The target is a PqqD family peptide modification chaperone from Niveispirillum sp. SYP-B3756.

Target sequence: MFLLQTGAIMTITSETRISQASPPPLFSEVDDEVVMLDVISGCYYNLDPVGSDIWKRLQNVMSVGELCAALQRDYNADAETIQHDVIPWLDQMLERDLIIIIN

Starting nanobody, numbered sequentially along the chain: QVQLQESGGGLVQAGGSLRLSCAASGRTSSLEAMGWFRKAPGKEREFVAAITWGVGSTYYADSVKGRFAFSRDNAKNTVYLQMNSLKPEDTAVYYCVASRRIPVFLRSAGAYDYWGQGTQVTVSS

The predicted pose of the binder on its target:
Amino acid sequence: MFLLQTGAIMTITSETRISQASPPPLFSEVDDEVVMLDVISGCYYNLDPVGSDIWKRLQNVMSVGELCAALQRDYNADAETIQHDVIPWLDQMLERDLIIIIN
Amino acid sequence: QVQLQESGGGLVQAGGSLRLSCAASGRTSSLEAMGWFRKAPGKEREFVAAITWGVGSTYYADSVKGRFAFSRDNAKNTVYLQMNSLKPEDTAVYYCVASRRIPVFLRSAGAYDYWGQGTQVTVSS
């Protein structure tokens, strides 16, 4: 189970299903990197190549478990990396409504 | 493009405190993450702390969690690392780092494009 240990209520599990927000934020791709604009906040975000890859995979609904397994395989990332880096990154994307939970 | 200047290092007794500063200059409006790594003799560079998404999220290595606090001065493109309850094992050269992209693997040195020159922290027993 990919449990986030924060001072807040933990809401992400391996069964949680996620995708890009619908409609997605405005974005473009430059040199295989995604740049997104949140028109409400006026902020834009420049994702690194790994984040850009995750963003593109989430055009389709995936469970967090499926996504994490694919990243472990494709980037040779161990469980510690997933827990310390990937899960919190997904939580930040959810917090900013760039991705959403699908029930 | 971006220059990082660390300050605040020095010699301190175990149990003491130091505050490191890192001032970023140049094209700083494009920075998405800043952080600290350290290099002790005979060891690989290791992640200490990072701040991403401009203002919100801070991350710490397990070895420093609860003892170190990372903060940012929004007005000056300066980040700080308050180091409390210092131990001899914290002795290292501390490097300020920055990236123009939001990293996923933020604990990897390869995630950061810009590196400062480093500041020595020595904790005596």

All structures and binding outcomes here are computed, and none has been measured.

The first mutant changes Val55 to Trp in CDR2, plus Arg100 to Lys and Ala111 to Ser in CDR3. It is predicted to improve binding and becomes the running best. Val55 has no stable contact, whereas the broad indole lies against target Tyr45, Trp89, Gln92, Met93 and Arg96, and the Trp55 backbone hydrogen-bonds to that arginine. The Lys100 backbone bonds to target Asn46, while position 111 stays unengaged. Trp55 is the likeliest contributor, though it is not tested alone.

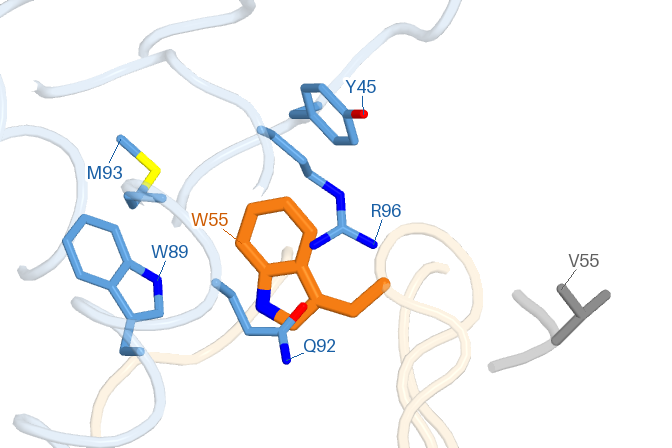
Val55 to Trp (old side chain gray, new orange) among target Tyr45, Trp89 and Arg96 (blue), with the old binder laid onto the new pose. Each close-up shows one of several predicted models, with close polar atoms joined by dashes; only those that persist from model to model count as bonds in the text.

With Ser57 to Lys in CDR2, and Pro103 to Ala and Phe105 to Leu in CDR3, the modelled interface deteriorates sharply. Phe105 spans target Val50, Tyr75, Thr81 and Val86, but leucine reaches only Val50 of these, suggesting that the patch needs a larger nonpolar surface. Lys57 loses the serine's hydrogen bond to target Gln92, and the binder shifts.

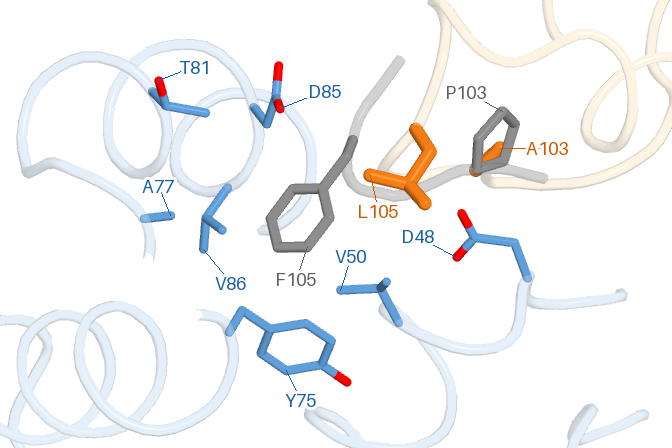
Phe105 to Leu and Pro103 to Ala near target Asp48, Val50 and Tyr75.

Changing Val104 to Pro and Arg107 to Ser, both in CDR3, is expected to hurt greatly. Proline still meets target Val50, Ile54 and Trp89, but it has no amide hydrogen, and the backbone bond to target Asp48 disappears. Ser107 hydrogen-bonds to target Asp85 but cannot replace the arginine's salt bridge.

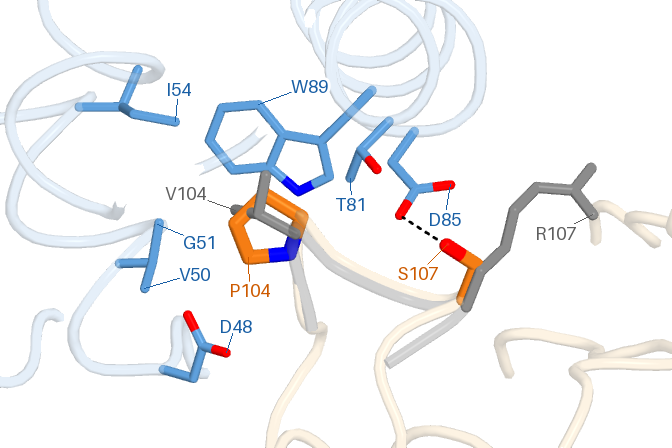
Val104 to Pro and Arg107 to Ser near target Asp48, Val50 and Asp85.

A mutant combining Trp55 to Asn, Val104 to Tyr and Phe105 to Met comes out far behind in the prediction. In a shifted pose, Asn55 touches only target Glu95 and Met105 only target Asp85. Tyr104 retains the valine's partners, so the lost aromatic packing at 55 and 105 may be the cause, although tyrosine's bulk could also displace the loop.

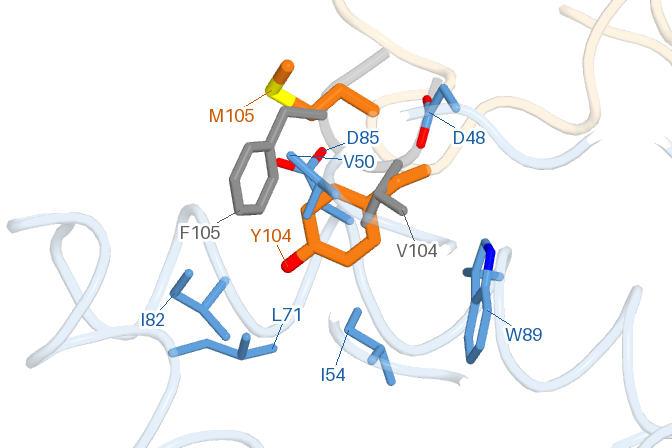
Val104 to Tyr and Phe105 to Met near target Val50, Ile54 and Asp85.

Mutating Glu32 to Ser in CDR1 and Ser57 to Gly leaves predicted binding about the same, and the running best stands. Their respective contacts with target Asn46 and Gln92 vanish, while the backbone of binder Gly54 gains a bond to target Arg96. The lost contacts seem either minor or compensated.

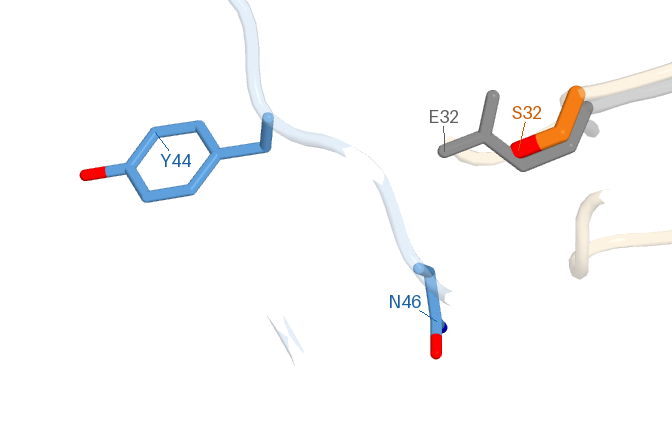
Glu32 to Ser beside target Tyr44 and Asn46.

Together, Arg101 to Gly, Pro103 to Leu and Arg107 to Tyr in CDR3 are predicted to impair binding severely. The mutant cannot be placed reliably, so its contacts are unknown. Removing the salt bridges from Arg101 to target Glu33 and from Arg107 to target Asp85 is a plausible cause.

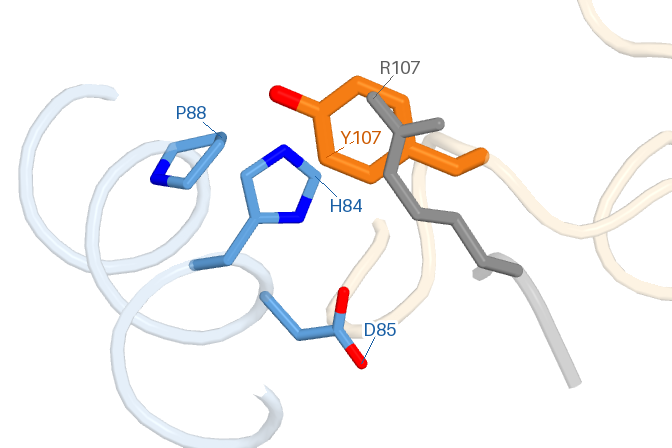
Arg107 to Tyr with target His84, Asp85 and Pro88.

The modelled interface improves with Ile102 to Leu and Ser108 to Arg in CDR3, and both are carried forward. Like isoleucine, Leu102 rests against target Tyr45 and pairs its backbone with those of target Asn46 and Asp48. Ser108 has no lasting partner, but the long arginine hydrogen-bonds to the target backbone at Tyr75 and Asn76, and binder Phe105 now touches target Ala77. The added reach may explain the gain, though neither mutation is isolated.

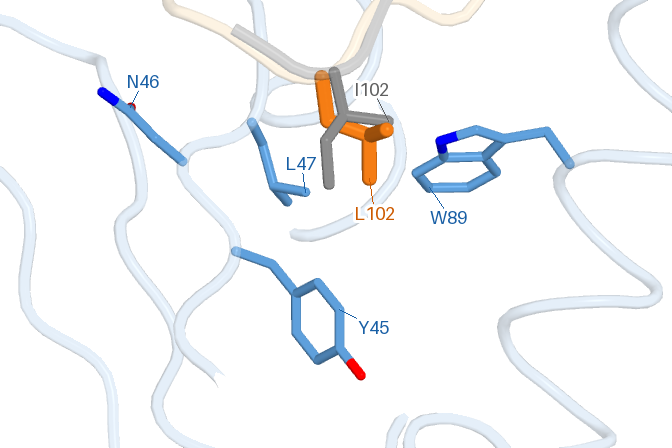
Ile102 to Leu beside target Tyr45, Asn46 and Trp89.

Pairing Ser57 to Ile with Phe105 to Tyr is expected to hurt. Ile57 touches target Gln92 without the hydrogen bond. Tyr105 keeps most of the ring's contacts but loses target Ala77, and binder Arg108 loses its bond to target Tyr75. The extra hydroxyl may fit poorly in this largely nonpolar patch.

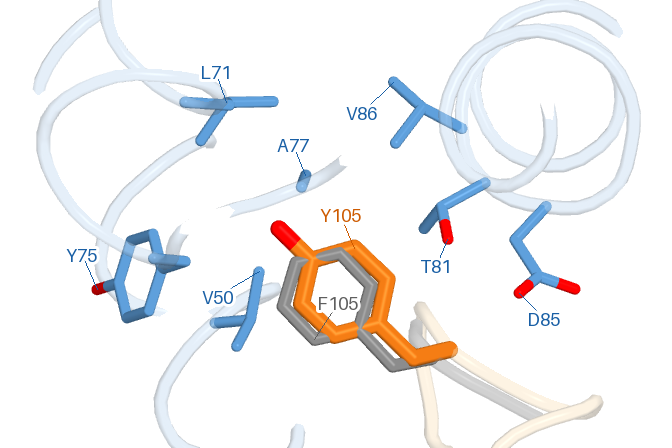
Phe105 to Tyr among target Val50, Tyr75, Ala77 and Val86.

The mutant with Ser57 to Gly and Arg108 to Tyr comes out behind in the prediction. Gly57 gives up target Gln92, and Tyr108 leans on target Thr81 instead of bonding to the target backbone. Since Gly57 is tolerated in an earlier mutant, losing the arginine probably matters more.

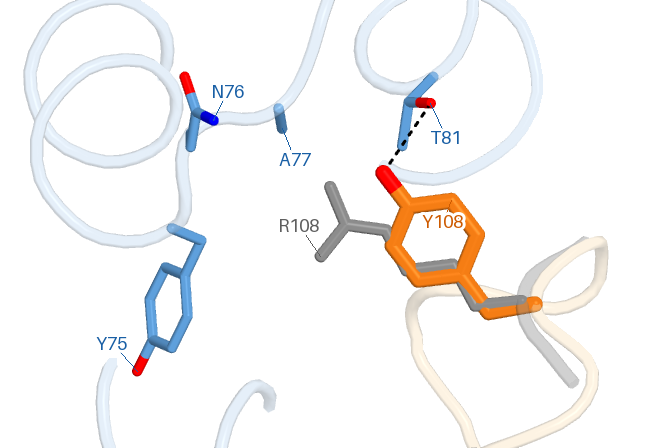
Arg108 to Tyr near target Tyr75, Asn76 and Thr81.

Combining Arg101 to His, Leu102 to Arg and Val104 to Leu is predicted to impair binding greatly. No trustworthy pose emerges to explain why. Possible causes include losing the salt bridge to target Glu33, placing a charge against target Tyr45 and crowding the valine's site.

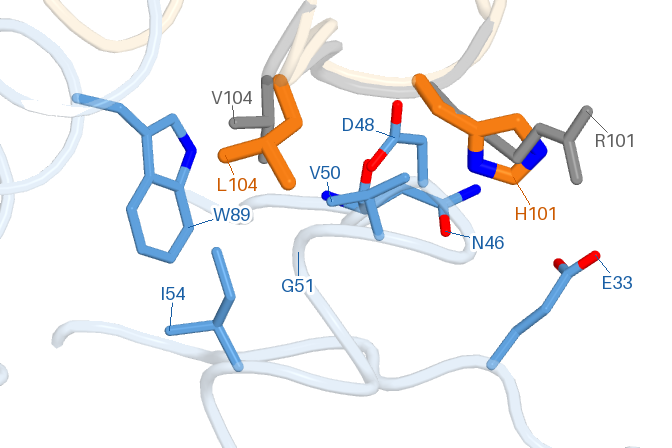
Val104 to Leu and Arg101 to His, laid onto the earlier design's pose, near target Glu33, Val50 and Trp89.

When Gly54 to Asp in CDR2 joins Leu102 to Asp, the modelled interface deteriorates. Asp102 preserves the backbone pairing but loses target Tyr45, which Asp54 now touches, and binder Trp55 loses target Trp89. Carboxylates are costly to remove from water and probably suit this aromatic surface poorly.

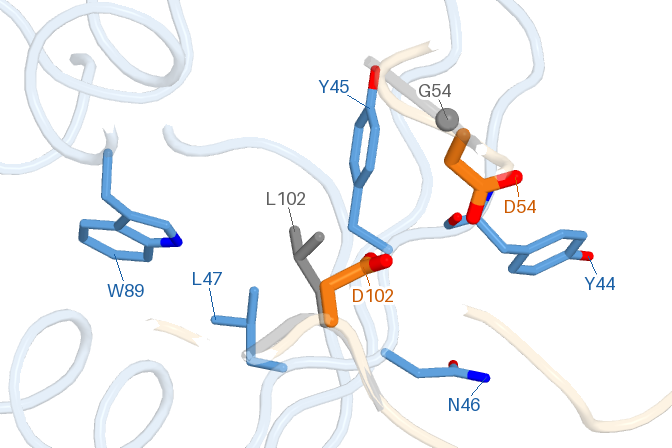
Leu102 to Asp and Gly54 to Asp around target Tyr45 and Trp89.

Arg101 to His with Val104 to Ile is expected to hurt. Histidine replaces the salt bridge to target Glu33 with a hydrogen bond, and Ile104, despite being larger, loses target Ile54. Both the charge at 101 and the exact shape at 104 may matter.

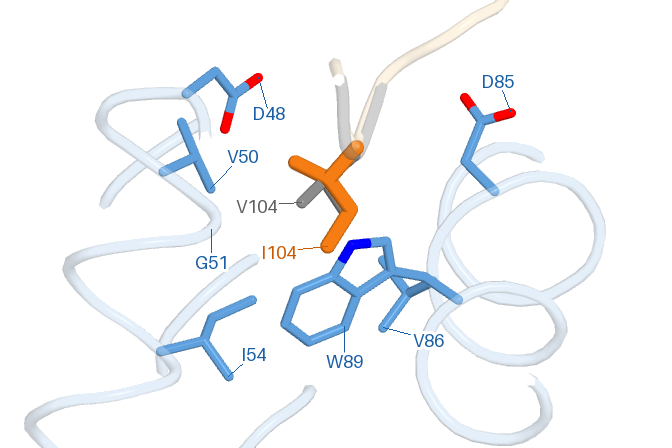
Val104 to Ile among target Val50, Ile54, Val86 and Trp89.

Changing Trp55 to Leu and Phe105 to Gly puts the mutant far behind in the prediction. The binder repositions, leaving Leu55 against target Asp91 and Glu95. Gly105 bonds to the backbone of target Asp85 but has no side chain to cover the nonpolar patch, and binder Leu102 loses its backbone pairing with target Asp48. The aromatic rings appear to help hold the pose.

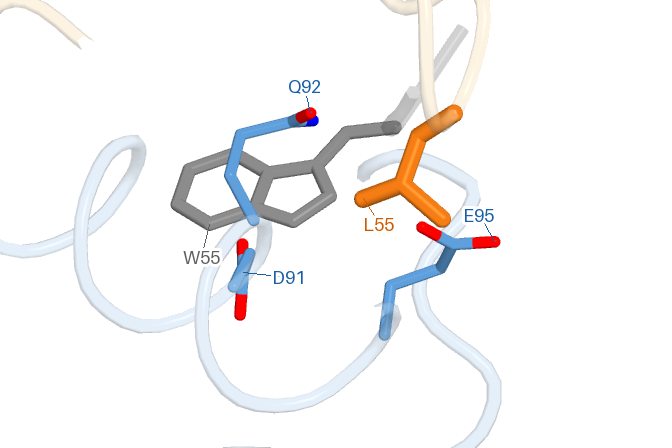
Trp55 to Leu near target Asp91, Gln92 and Glu95, with the old binder laid onto the new pose.

Glu32 to Gln, together with Thr52 to Ile in CDR2, is expected to help, and both enter the running best. Gln32 keeps the hydrogen bond to the backbone of target Asn46 and now also nestles against that residue and target Tyr45. Binder Leu102 gains contact with target Trp89. A neutral amide may settle here more easily than a carboxylate. Ile52, like threonine, makes no consistent contact, so any contribution from it is unexplained.

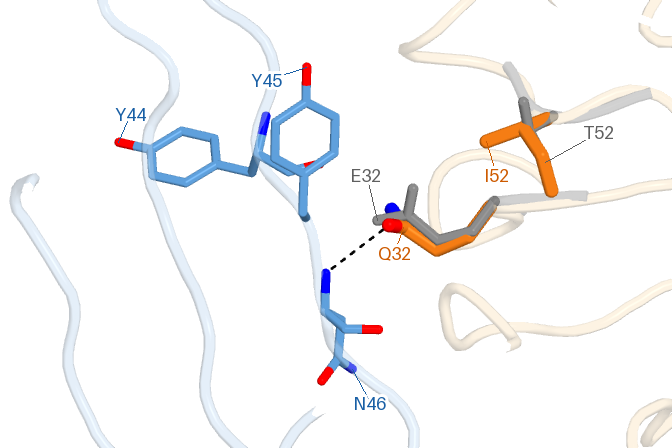
Glu32 to Gln and Thr52 to Ile with target Tyr44, Tyr45 and Asn46.

With Trp55 to Val and Arg108 to Leu, the modelled interface deteriorates badly. Of the indole's partners, Val55 reaches only target Arg96, and the leucine side chain cannot hydrogen-bond to the target backbone at Tyr75 and Asn76. This fits the idea that Trp55 and Arg108 underlie the earlier gains.

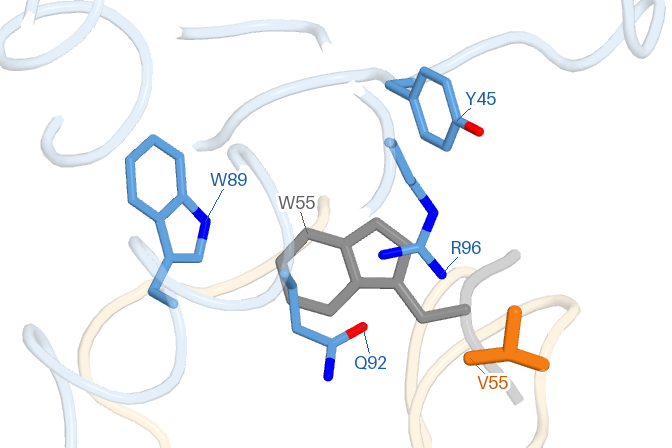
Trp55 to Val near target Tyr45, Trp89, Gln92 and Arg96.

Mutating Pro103 to Ala and Arg107 to Gly is predicted to impair binding. Either residue at 103 only grazes target Asp48 and Trp89. Gly107 forfeits the contact with target His84 and the salt bridge to target Asp85, which also loses its bond to the backbone of binder Leu106. The missing arginine is the likelier cause.

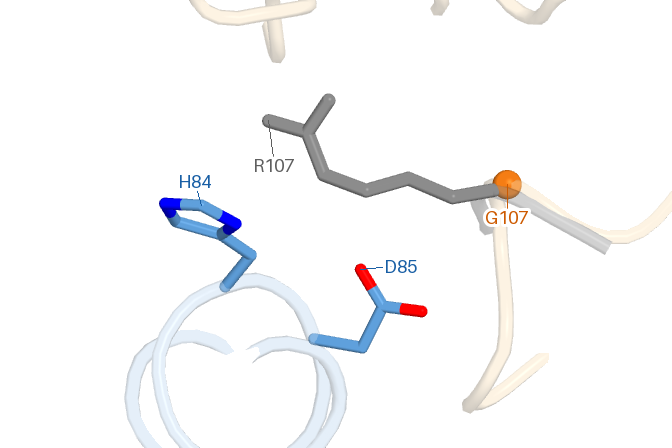
Arg107 to Gly beside target His84 and Asp85.

A mutant carrying Gln32 to Ile and Leu102 to Asn comes out behind in the prediction. Ile32 touches target Asn46 but loses the hydrogen bond. Asn102 keeps the backbone pairing and hydrogen-bonds to target Trp89, yet no longer packs against that ring or target Tyr45. The new polar bond apparently does not repay these losses.

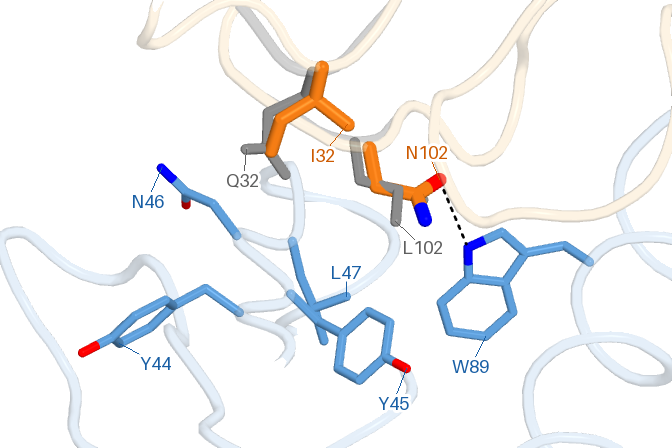
Leu102 to Asn and Gln32 to Ile near target Tyr45, Asn46 and Trp89.

Trp55 to Ile with Pro103 to Tyr is expected to hurt severely. Ile55 retains only target Arg96. Tyr103 presses against target Asp48, which loses its bond to the backbone of binder Val104. Too little bulk at 55 and too much at 103 may both contribute.

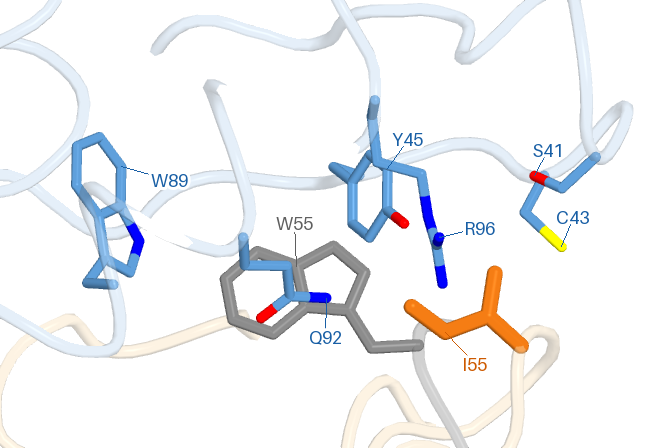
Trp55 to Ile near target Tyr45, Trp89, Gln92 and Arg96.

The best design overall carries Glu32 to Gln, Thr52 to Ile, Val55 to Trp, Arg100 to Lys, Ile102 to Leu, Ser108 to Arg and Ala111 to Ser. It comes out far ahead of the start in the prediction, with a confidently modelled interface.

Final sequence: QVQLQESGGGLVQAGGSLRLSCAASGRTSSLQAMGWFRKAPGKEREFVAAIIWGWGSTYYADSVKGRFAFSRDNAKNTVYLQMNSLKPEDTAVYYCVASKRLPVFLRRAGSYDYWGQGTQVTVSS

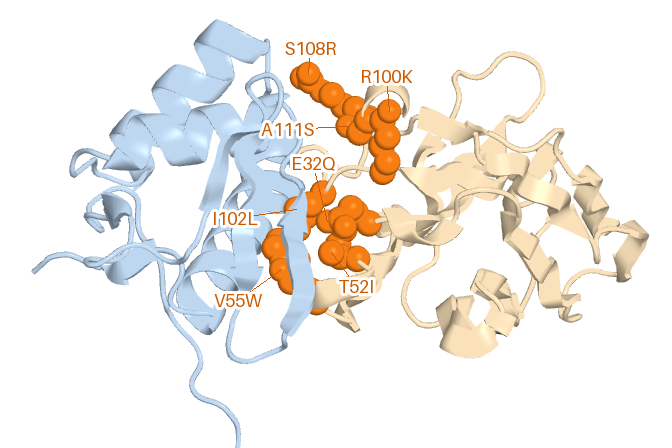
The final complex, with the target pale blue, the binder pale orange and side chains that differ from the start as orange spheres.

The predictions favor a binder that covers this target's nonpolar patches and secures their edges with polar contacts, though each preference is inferred from mutations made in groups. In CDR2, they favor a large aromatic, Trp55, against target Tyr45, Trp89, Gln92 and Arg96. In CDR3, they favor nonpolar Leu102 on target Tyr45 and Trp89, compact Val104 with its backbone free to bond to target Asp48, and Phe105 across target Val50, Tyr75 and Val86. Around this core, Arg101 and Arg107 supply positive charge for target Glu33 and Asp85, while Arg108 and CDR1's Gln32 hydrogen-bond to the target backbone.

The predictions disfavor smaller side chains at binder positions 55 and 105, a hydroxyl on the ring at 105, polar or charged residues at 102, proline or larger residues at 104, and loss of the arginines at 101, 107 and 108. Every mutant that replaces Pro103 also falls behind, although each carries another likely cause.